The target is a DUF4177 domain-containing protein from Kibdelosporangium, and the sequence here may be just one domain of it. The site has two main parts: an exposed strand, and next to it a helix that mixes acidic and hydrophobic side chains.

Target sequence: MTGYEFGMVTWSISRDKGTVNLAGTAERLCRGGVSDIVEVLTGLGHEGWDVAACTTGRDYLIWTMRRQL

Starting binder, a nanobody: QVQLQESGGGLVQAGESLRLSCAASGGAISTYTVGWFRQAPGKEREFVASIMPSGITMYAMDFVKGRFTISRDNSKNTLYLQMNSLKPEDTAVYYCAARPGGRLLTSPSNAAYWGQGTQVTVSS

Modelled complex:
Amino acid sequence: MTGYEFGMVTWSISRDKGTVNLAGTAERLCRGGVSDIVEVLTGLGHEGWDVAACTTGRDYLIWTMRRQL
Amino acid sequence: QVQLQESGGGLVQAGESLRLSCAASGGAISTYTVGWFRQAPGKEREFVASIMPSGITMYAMDFVKGRFTISRDNSKNTLYLQMNSLKPEDTAVYYCAARPGGRLLTSPSNAAYWGQGTQVTVSS
């Protein structure tokens, strides 16, 4: 039986900043434009993280990340 | 193979600022995720900050709290760490690290290449 661990990537579009919160790790603060978020997501993908969901708010994007253990 | 050399460490008093440099050779840092780690006596090496090829930066929130700024100058192939409002708990050996491509560099196990380290000592 295989479980999942979860994380979240939150990014403010207008303020060029976000956070990465992964299970079992300390929060990371990120700076950069929304057009470069794909590099962060791809880097997480190389570590085995998949995007389980994405939602948006007025000024931000939120990705729910998951990784099979 | 990329080689990394830190400089700029030293003894400073609490509240002062210090700028670390990491000169790279053997590869263009613009194609690497590069960053800083530190290790205090008796503690594990811990993530401080990194910068990805796109220019996205990442910071450890707990202890930097907006006091540290990572930057790079691709034309000089050099990575920097500006450390402001230094505290005695910032005393550590600071290491430059690199990982090829747009891969994450947020833990010591991520690093492919390491510098030799530079000592930063903050006295009260």
């Amino acid at each position: 039986m295989t479980g999942y661990e979860f994380g979240m990537v939150t990014w403010s579009i207008s303020r060029d900043k976000g956070t990465v919160n992964l299970a079992g790790t300390a929060e990371r603060l990120c700076r950069g434009g929304v057009s470069d978020i794909v590099e962060v997501l791809t880097g997480l993908g190389h570590e085995g993280w998949d995007v389980a969901a994405c939602t948006t708010g007025r000024d931000y994007l939120i990705w729910t990340m998951r990784r099979q253990l | 193979q990329v080689q990394l050399q830190e400089s700029g460490g030293g003894l400073v008093q609490a509240g002062e600022s210090l700028r670390l440099s990491c000169a790279a050779s053997g590869g263009a840092i613009s194609t690497y995720t590069v960053g800083w780690f530190r290790q205090a006596p008796g503690k594990e090496r811990e993530f401080v900050a990194s910068i990805m090829p796109s220019g996205i930066t990442m910071y450890a929130m707990d202890f930097v709290k907006g006091r540290f700024t990572i930057s790079r100058d691709n034309s000089k192939n050099t990575l920097y760490l500006q450390m402001n409002s230094l505290k005695p708990e910032d005393t550590a050996v600071y290491y430059c690290a690199a990982r090829p491509g747009g891969r994450l560099l947020t833990s010591p196990s991520n690093a492919a290449y390491w510098g030799q380290g530079t000592q930063v000592t903050v006295s009260s």

We number each chain sequentially, without an antibody numbering scheme. All structures and outcomes are computed, with each effect coming from a comparison of modelled interfaces and none from measurement.

The nanobody's CDR2 runs along the target's strand at Leu29 and Arg31 and reaches the helix at Asp36, Glu39 and Val40. CDR3 meets the helix from Gly43 to Glu47 and also touches Arg28. Framework residues Phe47 and Met61 rest against the strand region. Every mutation is in the nanobody, and every variant is made from and compared with the best design so far, the template.

We begin with isoleucine 56 to lysine and glycine 102 to asparagine. In CDR2, Ile56 packs against the target's Trp11, Asp36 and Val40, while Gly102 in CDR3 only grazes Glu39 and Gly43. Predicted binding is far weaker, and no reliable pose emerges. A charge may be unwelcome beside Trp11 and Val40, though asparagine could also crowd the helix.

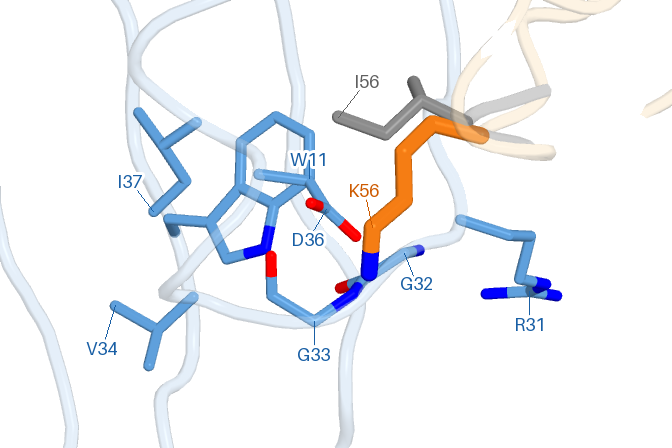
Isoleucine 56 to lysine, overlaid on the template's pose near Trp11 and Asp36, with the old side chain gray, the new one orange and target residues blue. The close-ups each come from a single predicted structure, whose polar contacts are dashed; the text follows the consensus of the predictions, so the two can differ.

Next come proline 53 to threonine and leucine 104 to glutamate. Pro53 brushes the target's Glu39, and Leu104 lies on Gly43 and Leu44. This variant ranks far lower and cannot be placed with confidence. Glutamate would put a negative charge on a nonpolar patch near Glu47, but losing proline may also loosen CDR2.

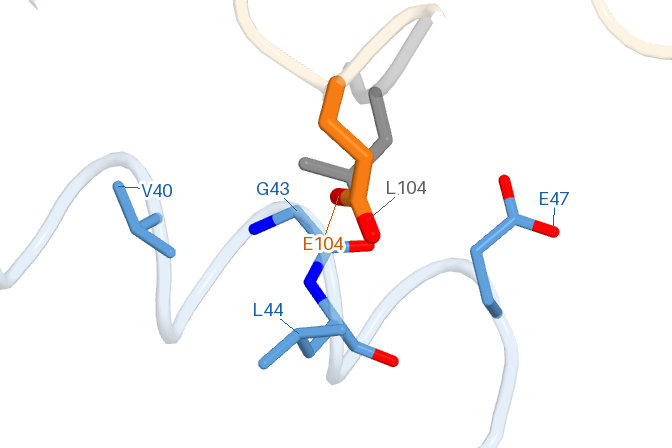
Leucine 104 to glutamate, overlaid on the template's pose, with the target's Val40, Gly43, Leu44 and Glu47.

Staying in CDR2, we take glycine 55 to leucine and tyrosine 59 to threonine. Gly55 makes slight contact with the target's Arg31, and Tyr59 pairs backbone to backbone with Leu29. Predicted affinity falls sharply, and the pose is uncertain. Threonine keeps the same backbone groups, so the trouble may lie in the lost ring or in a turn that needs glycine.

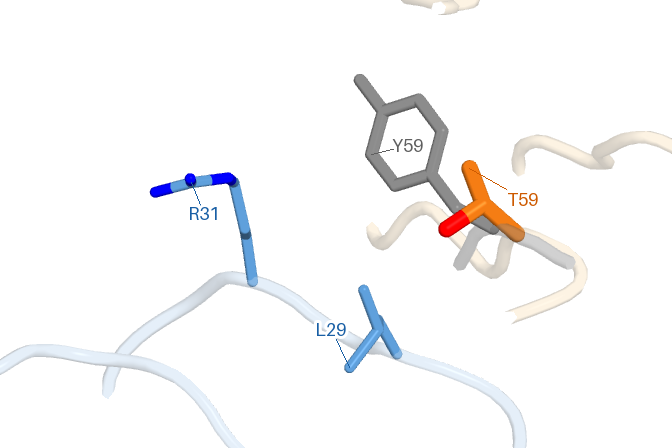
Tyrosine 59 to threonine, with the target's Leu29 and Arg31.

In CDR3 we try arginine 103 to glycine and threonine 106 to serine. Arg103 rests on the target's His46, and Thr106 bonds to Arg28 through its backbone. The ranking is about the same. Serine keeps that hydrogen bond, while glycine has no stable contact, suggesting that the packing on His46 is dispensable here.

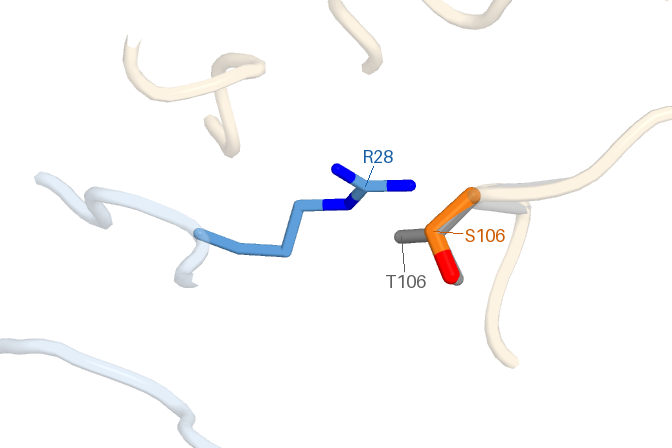
Threonine 106 to serine, beside the target's Arg28.

Now take threonine 106 to aspartate, at that same backbone link to Arg28. Predicted binding is stronger, and this becomes the template. Aspartate keeps the hydrogen bond and adds a salt bridge to Arg28, a charge pairing that probably explains the gain. The binder's Met58 also shifts from Val40 to Arg28.

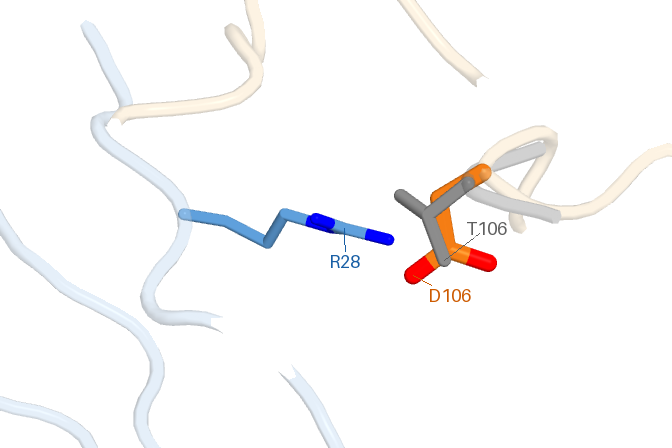
Threonine 106 to aspartate, beside the target's Arg28.

The next variant combines methionine 52 to phenylalanine with arginine 99 to valine. Met52 packs on the target's Glu39, and Arg99 forms a salt bridge with Glu47. It is a better predicted binder, so both mutations enter the template. Phe52 covers Val40 as well as Glu39. Val99 loses the salt bridge, but the binder's Asn110 now hydrogen-bonds to Glu47, and Leu104 moves there from Leu44. Broader packing and this rearrangement could each contribute.

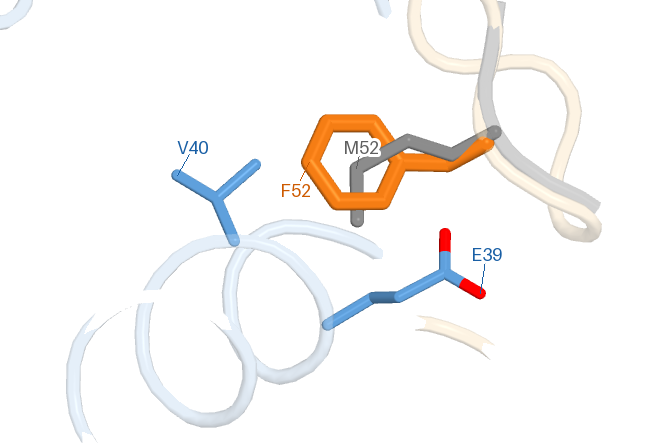
Methionine 52 to phenylalanine, with the target's Glu39 and Val40.

We return to the residue lying on the target's His46, with arginine 103 to tyrosine. Predicted affinity is essentially unchanged, and the template stays. Tyrosine also packs on His46, while the binder's Gly102 gains a backbone hydrogen bond there and Leu104 leaves Glu47. A positive charge seems unnecessary at 103.

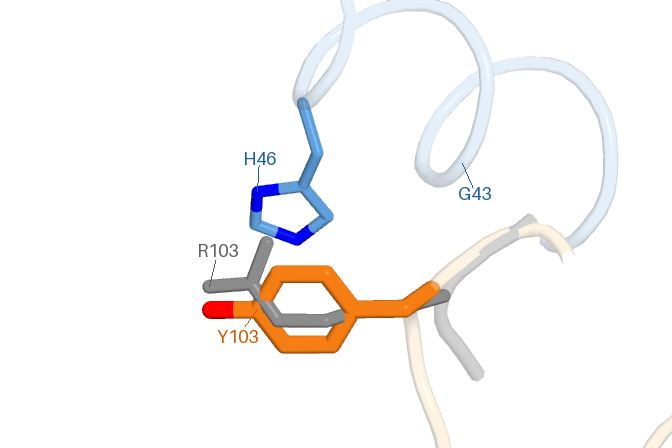
Arginine 103 to tyrosine, with the target's Gly43 and His46.

What about aspartate 106 to tyrosine? Asp106 holds the target's Arg28 by a salt bridge and a backbone hydrogen bond. The variant ranks level with the template, which we keep. Tyrosine retains the backbone bond, packs against Leu22, Thr25, Arg28 and Glu47, and hydrogen-bonds to Glu47. That wider contact plausibly offsets the lost charge pair.

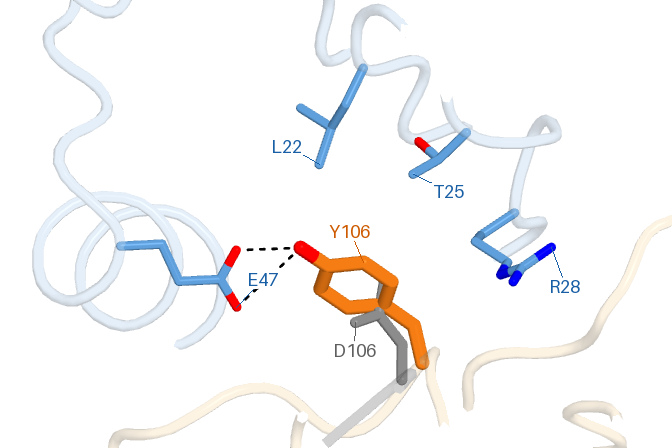
Aspartate 106 to tyrosine, among the target's Leu22, Thr25, Arg28 and Glu47.

Back in CDR2, we change methionine 58 to leucine, where Met58 lies against the target's Arg28 and Cys30. This is expected to reduce affinity. Leucine touches the same residues, so the contacts do not explain the drop. Perhaps the flexible, unbranched methionine fits the strand more closely.

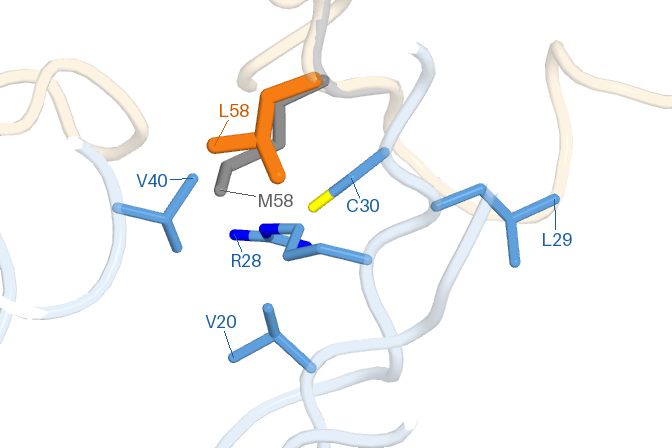
Methionine 58 to leucine, near the target's Val20, Arg28, Cys30 and Val40.

Then we have phenylalanine 52 to isoleucine with threonine 57 to aspartate. Phe52 covers the target's Glu39 and Val40, and Thr57 pairs with the backbone of Arg31. The result is a much poorer predicted binder. Asp57 keeps the pairing and adds a salt bridge to Arg31, but Ile52 misses Val40, and the binder's Leu104 and Asn110 release Glu47. Those losses may outweigh the new bridge, though we cannot separate the mutations.

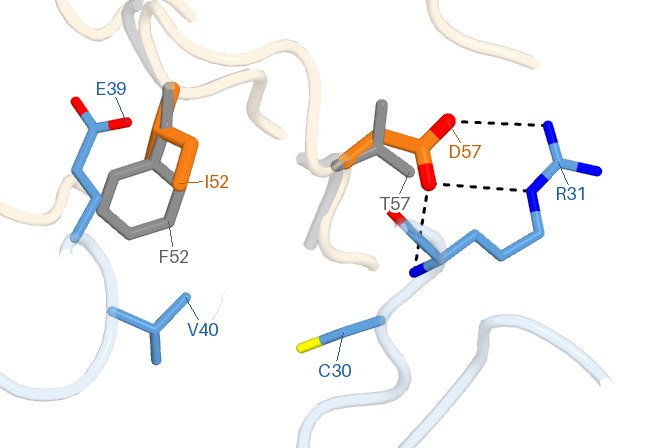
Threonine 57 to aspartate and phenylalanine 52 to isoleucine, with the target's Cys30, Arg31, Glu39 and Val40.

Consider serine 54 to lysine with asparagine 110 to glutamine. Ser54 touches the target's Asp36 and bonds to Glu39 through both side chain and backbone, while Asn110 hydrogen-bonds to Glu47. Predicted affinity rises, and we carry both forward. Lys54 packs along Asp36 and Glu39, keeping the backbone bond but forming no salt bridge. Gln110 packs on Glu47, and the binder's Ile56 trades Val40 for Gly32. The contacts do not reveal which mutation helps.

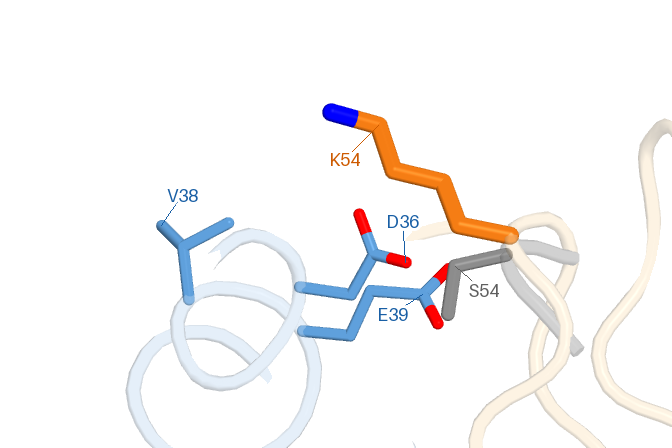
Serine 54 to lysine, with the target's Asp36, Val38 and Glu39.

In CDR1 we try isoleucine 29 to leucine, at a position with no lasting target contact. Predicted binding holds steady, and we leave the template alone. Leucine also stays off the target, as one might expect of a conservative swap outside the interface.

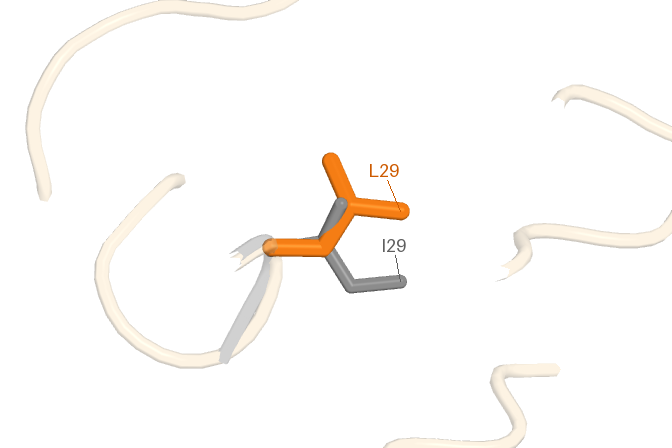
Isoleucine 29 to leucine, with no target residue close enough to draw.

Next is isoleucine 56 to threonine. Ile56 now packs against the target's Trp11, Gly32, Asp36 and Glu39, with a backbone bond to Glu39. This variant ranks lower. Threonine adds hydrogen bonds to Glu39 and the Asp36 backbone but loses Trp11 and Gly32, and the binder's Lys54 comes off Asp36. Hydrophobic packing appears to be worth more here than extra polar bonds.

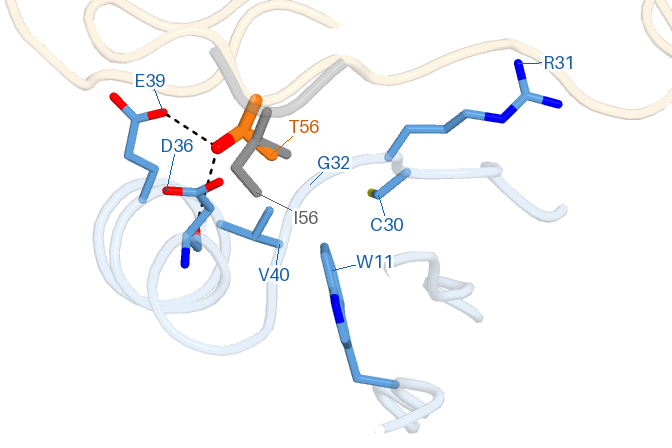
Isoleucine 56 to threonine, near the target's Trp11, Gly32, Asp36 and Glu39.

With glycine 102 to serine, we alter a residue that skims the target's Thr42, Gly43 and His46. Predicted affinity barely moves, so the template stands. Serine packs on Thr42 and makes a backbone bond with Gly43, while the binder's Gln110 loses Glu47. A small side chain seems to fit, without net benefit.

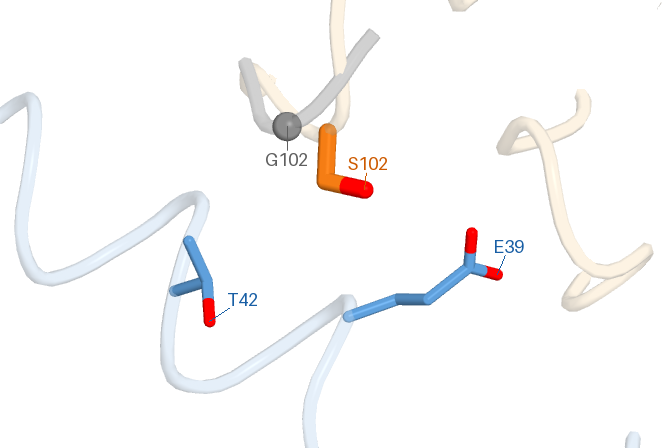
Glycine 102 to serine, with the target's Glu39 and Thr42.

We now pair valine 34 to alanine with lysine 54 to serine. The binder's Val34 has no persistent target contact, and Lys54 lies along Asp36 and Glu39. The variant ranks about the same and is not adopted. Ala34 stays clear of the target, Ser54 regains its side-chain bond to Glu39, and Ile56 returns from Gly32 to Val40. Lysine therefore looks unnecessary, which hints that Gln110 mattered in the earlier gain.

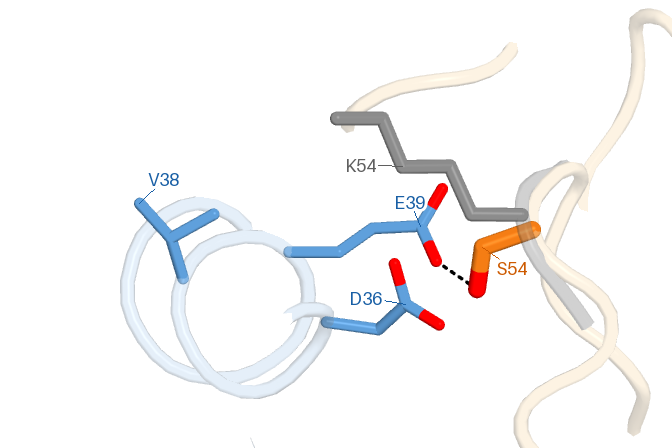
Lysine 54 to serine, with the target's Asp36, Val38 and Glu39.

Another CDR3 variant joins arginine 103 to threonine with aspartate 106 to tyrosine. Arg103 sits on the target's His46, and Asp106 grips Arg28. Predicted binding is much weaker. Thr103 has no steady contact, and Tyr106 touches Arg28 and bonds to Glu47 but lacks both the salt bridge and the backbone bond to Arg28. Gln110 also loses Glu47. Tyrosine alone was tolerated in an earlier template, so the loop may be unable to absorb these changes together.

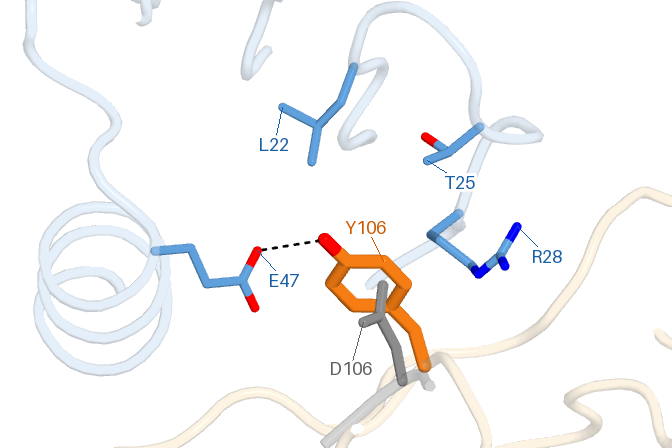
Aspartate 106 to tyrosine, with the target's Leu22, Thr25, Arg28 and Glu47.

Here is threonine 33 to valine with lysine 54 to serine. Thr33 in CDR1 makes no regular target contact, while Lys54 lies on Asp36 and Glu39. Predicted affinity is about level, and the template remains. Val33 stays off the target, serine again bonds to Glu39, and the binder's Pro53 now packs there too. Serine and lysine seem to serve similarly at 54.

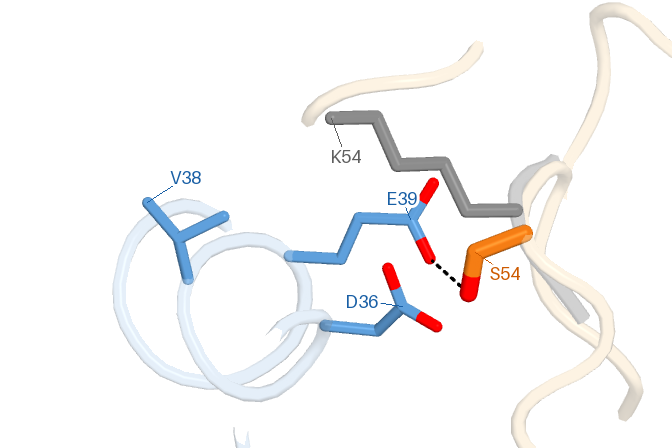
Lysine 54 to serine, beside the target's Asp36, Val38 and Glu39.

We turn to phenylalanine 52 to tyrosine and isoleucine 56 to tyrosine. Phe52 covers the target's Glu39 and Val40, and Ile56 fits between Trp11, Gly32 and the helix. The variant ranks far lower, with no dependable pose. The larger, more polar side chains may overfill this space, although either could be responsible.

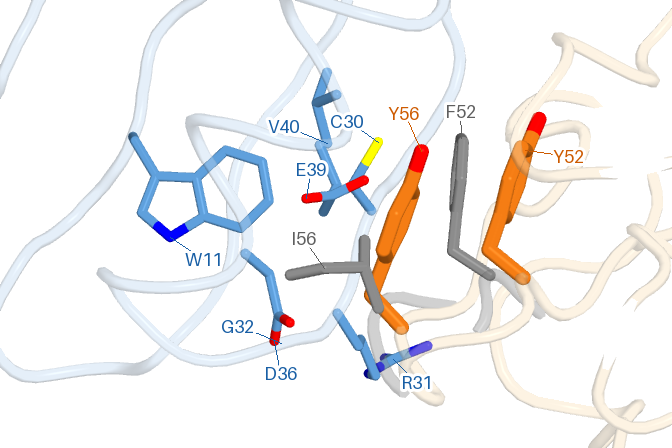
Isoleucine 56 and phenylalanine 52, each to tyrosine, near the target's Trp11, Asp36, Glu39 and Val40.

Now take lysine 54 to tryptophan with glutamine 110 to threonine. Lys54 lies against the target's Asp36 and Glu39, and Gln110 against Glu47. The pair is expected to reduce affinity greatly, and the complex cannot be modelled confidently. Tryptophan may sit badly on this acidic surface, or threonine may fall short of Glu47.

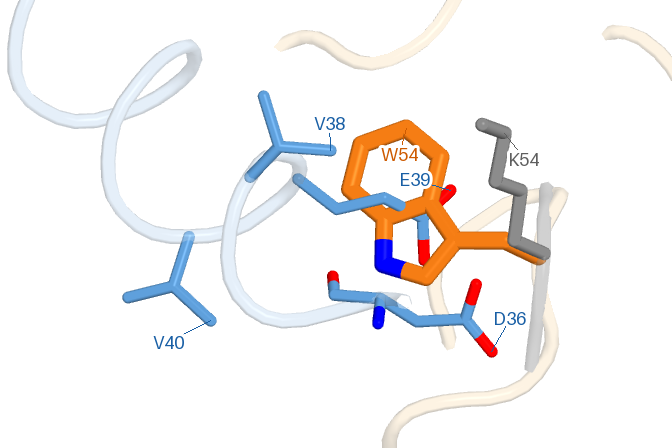
Lysine 54 to tryptophan, overlaid on the template's pose, near the target's Asp36, Glu39 and Val40.

The best design overall carries Phe52, Lys54, Val99, Asp106 and Gln110. It is a far better predicted binder than the starting nanobody, and its interface is modelled with confidence.

Final sequence: QVQLQESGGGLVQAGESLRLSCAASGGAISTYTVGWFRQAPGKEREFVASIFPKGITMYAMDFVKGRFTISRDNSKNTLYLQMNSLKPEDTAVYYCAAVPGGRLLDSPSQAAYWGQGTQVTVSS

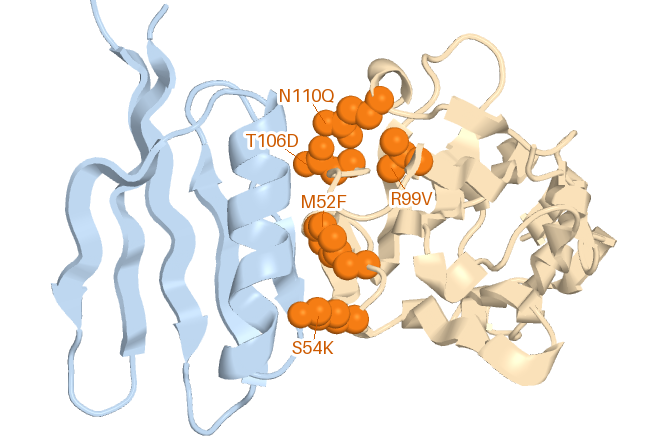
The final complex, with the target pale blue, the binder pale orange and the side chains that differ from the start as orange spheres.

So what does this target want? Along its strand, the predictions favor backbone pairing from the binder's Thr57, Tyr59 and Met61, with methionine rather than leucine between them at 58. For the target's Arg28, they favor aspartate at 106, the only gain traced to a single mutation. Tyrosine can match it, but not in every setting.

Against the helix, they favor hydrophobic side chains of the right size: isoleucine at 56, reaching the target's Trp11, and probably phenylalanine at 52 over Val40 and leucine at 104 over Gly43. Serine or lysine at 54 suits Glu39, and glutamine at 110 is a reasonable partner for Glu47. Position 103 tolerates some variety, and 102 accepts glycine or serine.

The predictions argue against trading the packing at 56 for polar bonds. More tentatively, since these mutations come in pairs, they discourage charge at 56 or 104, bulky replacements at 54 through 56, and giving up the Arg28 and His46 contacts together.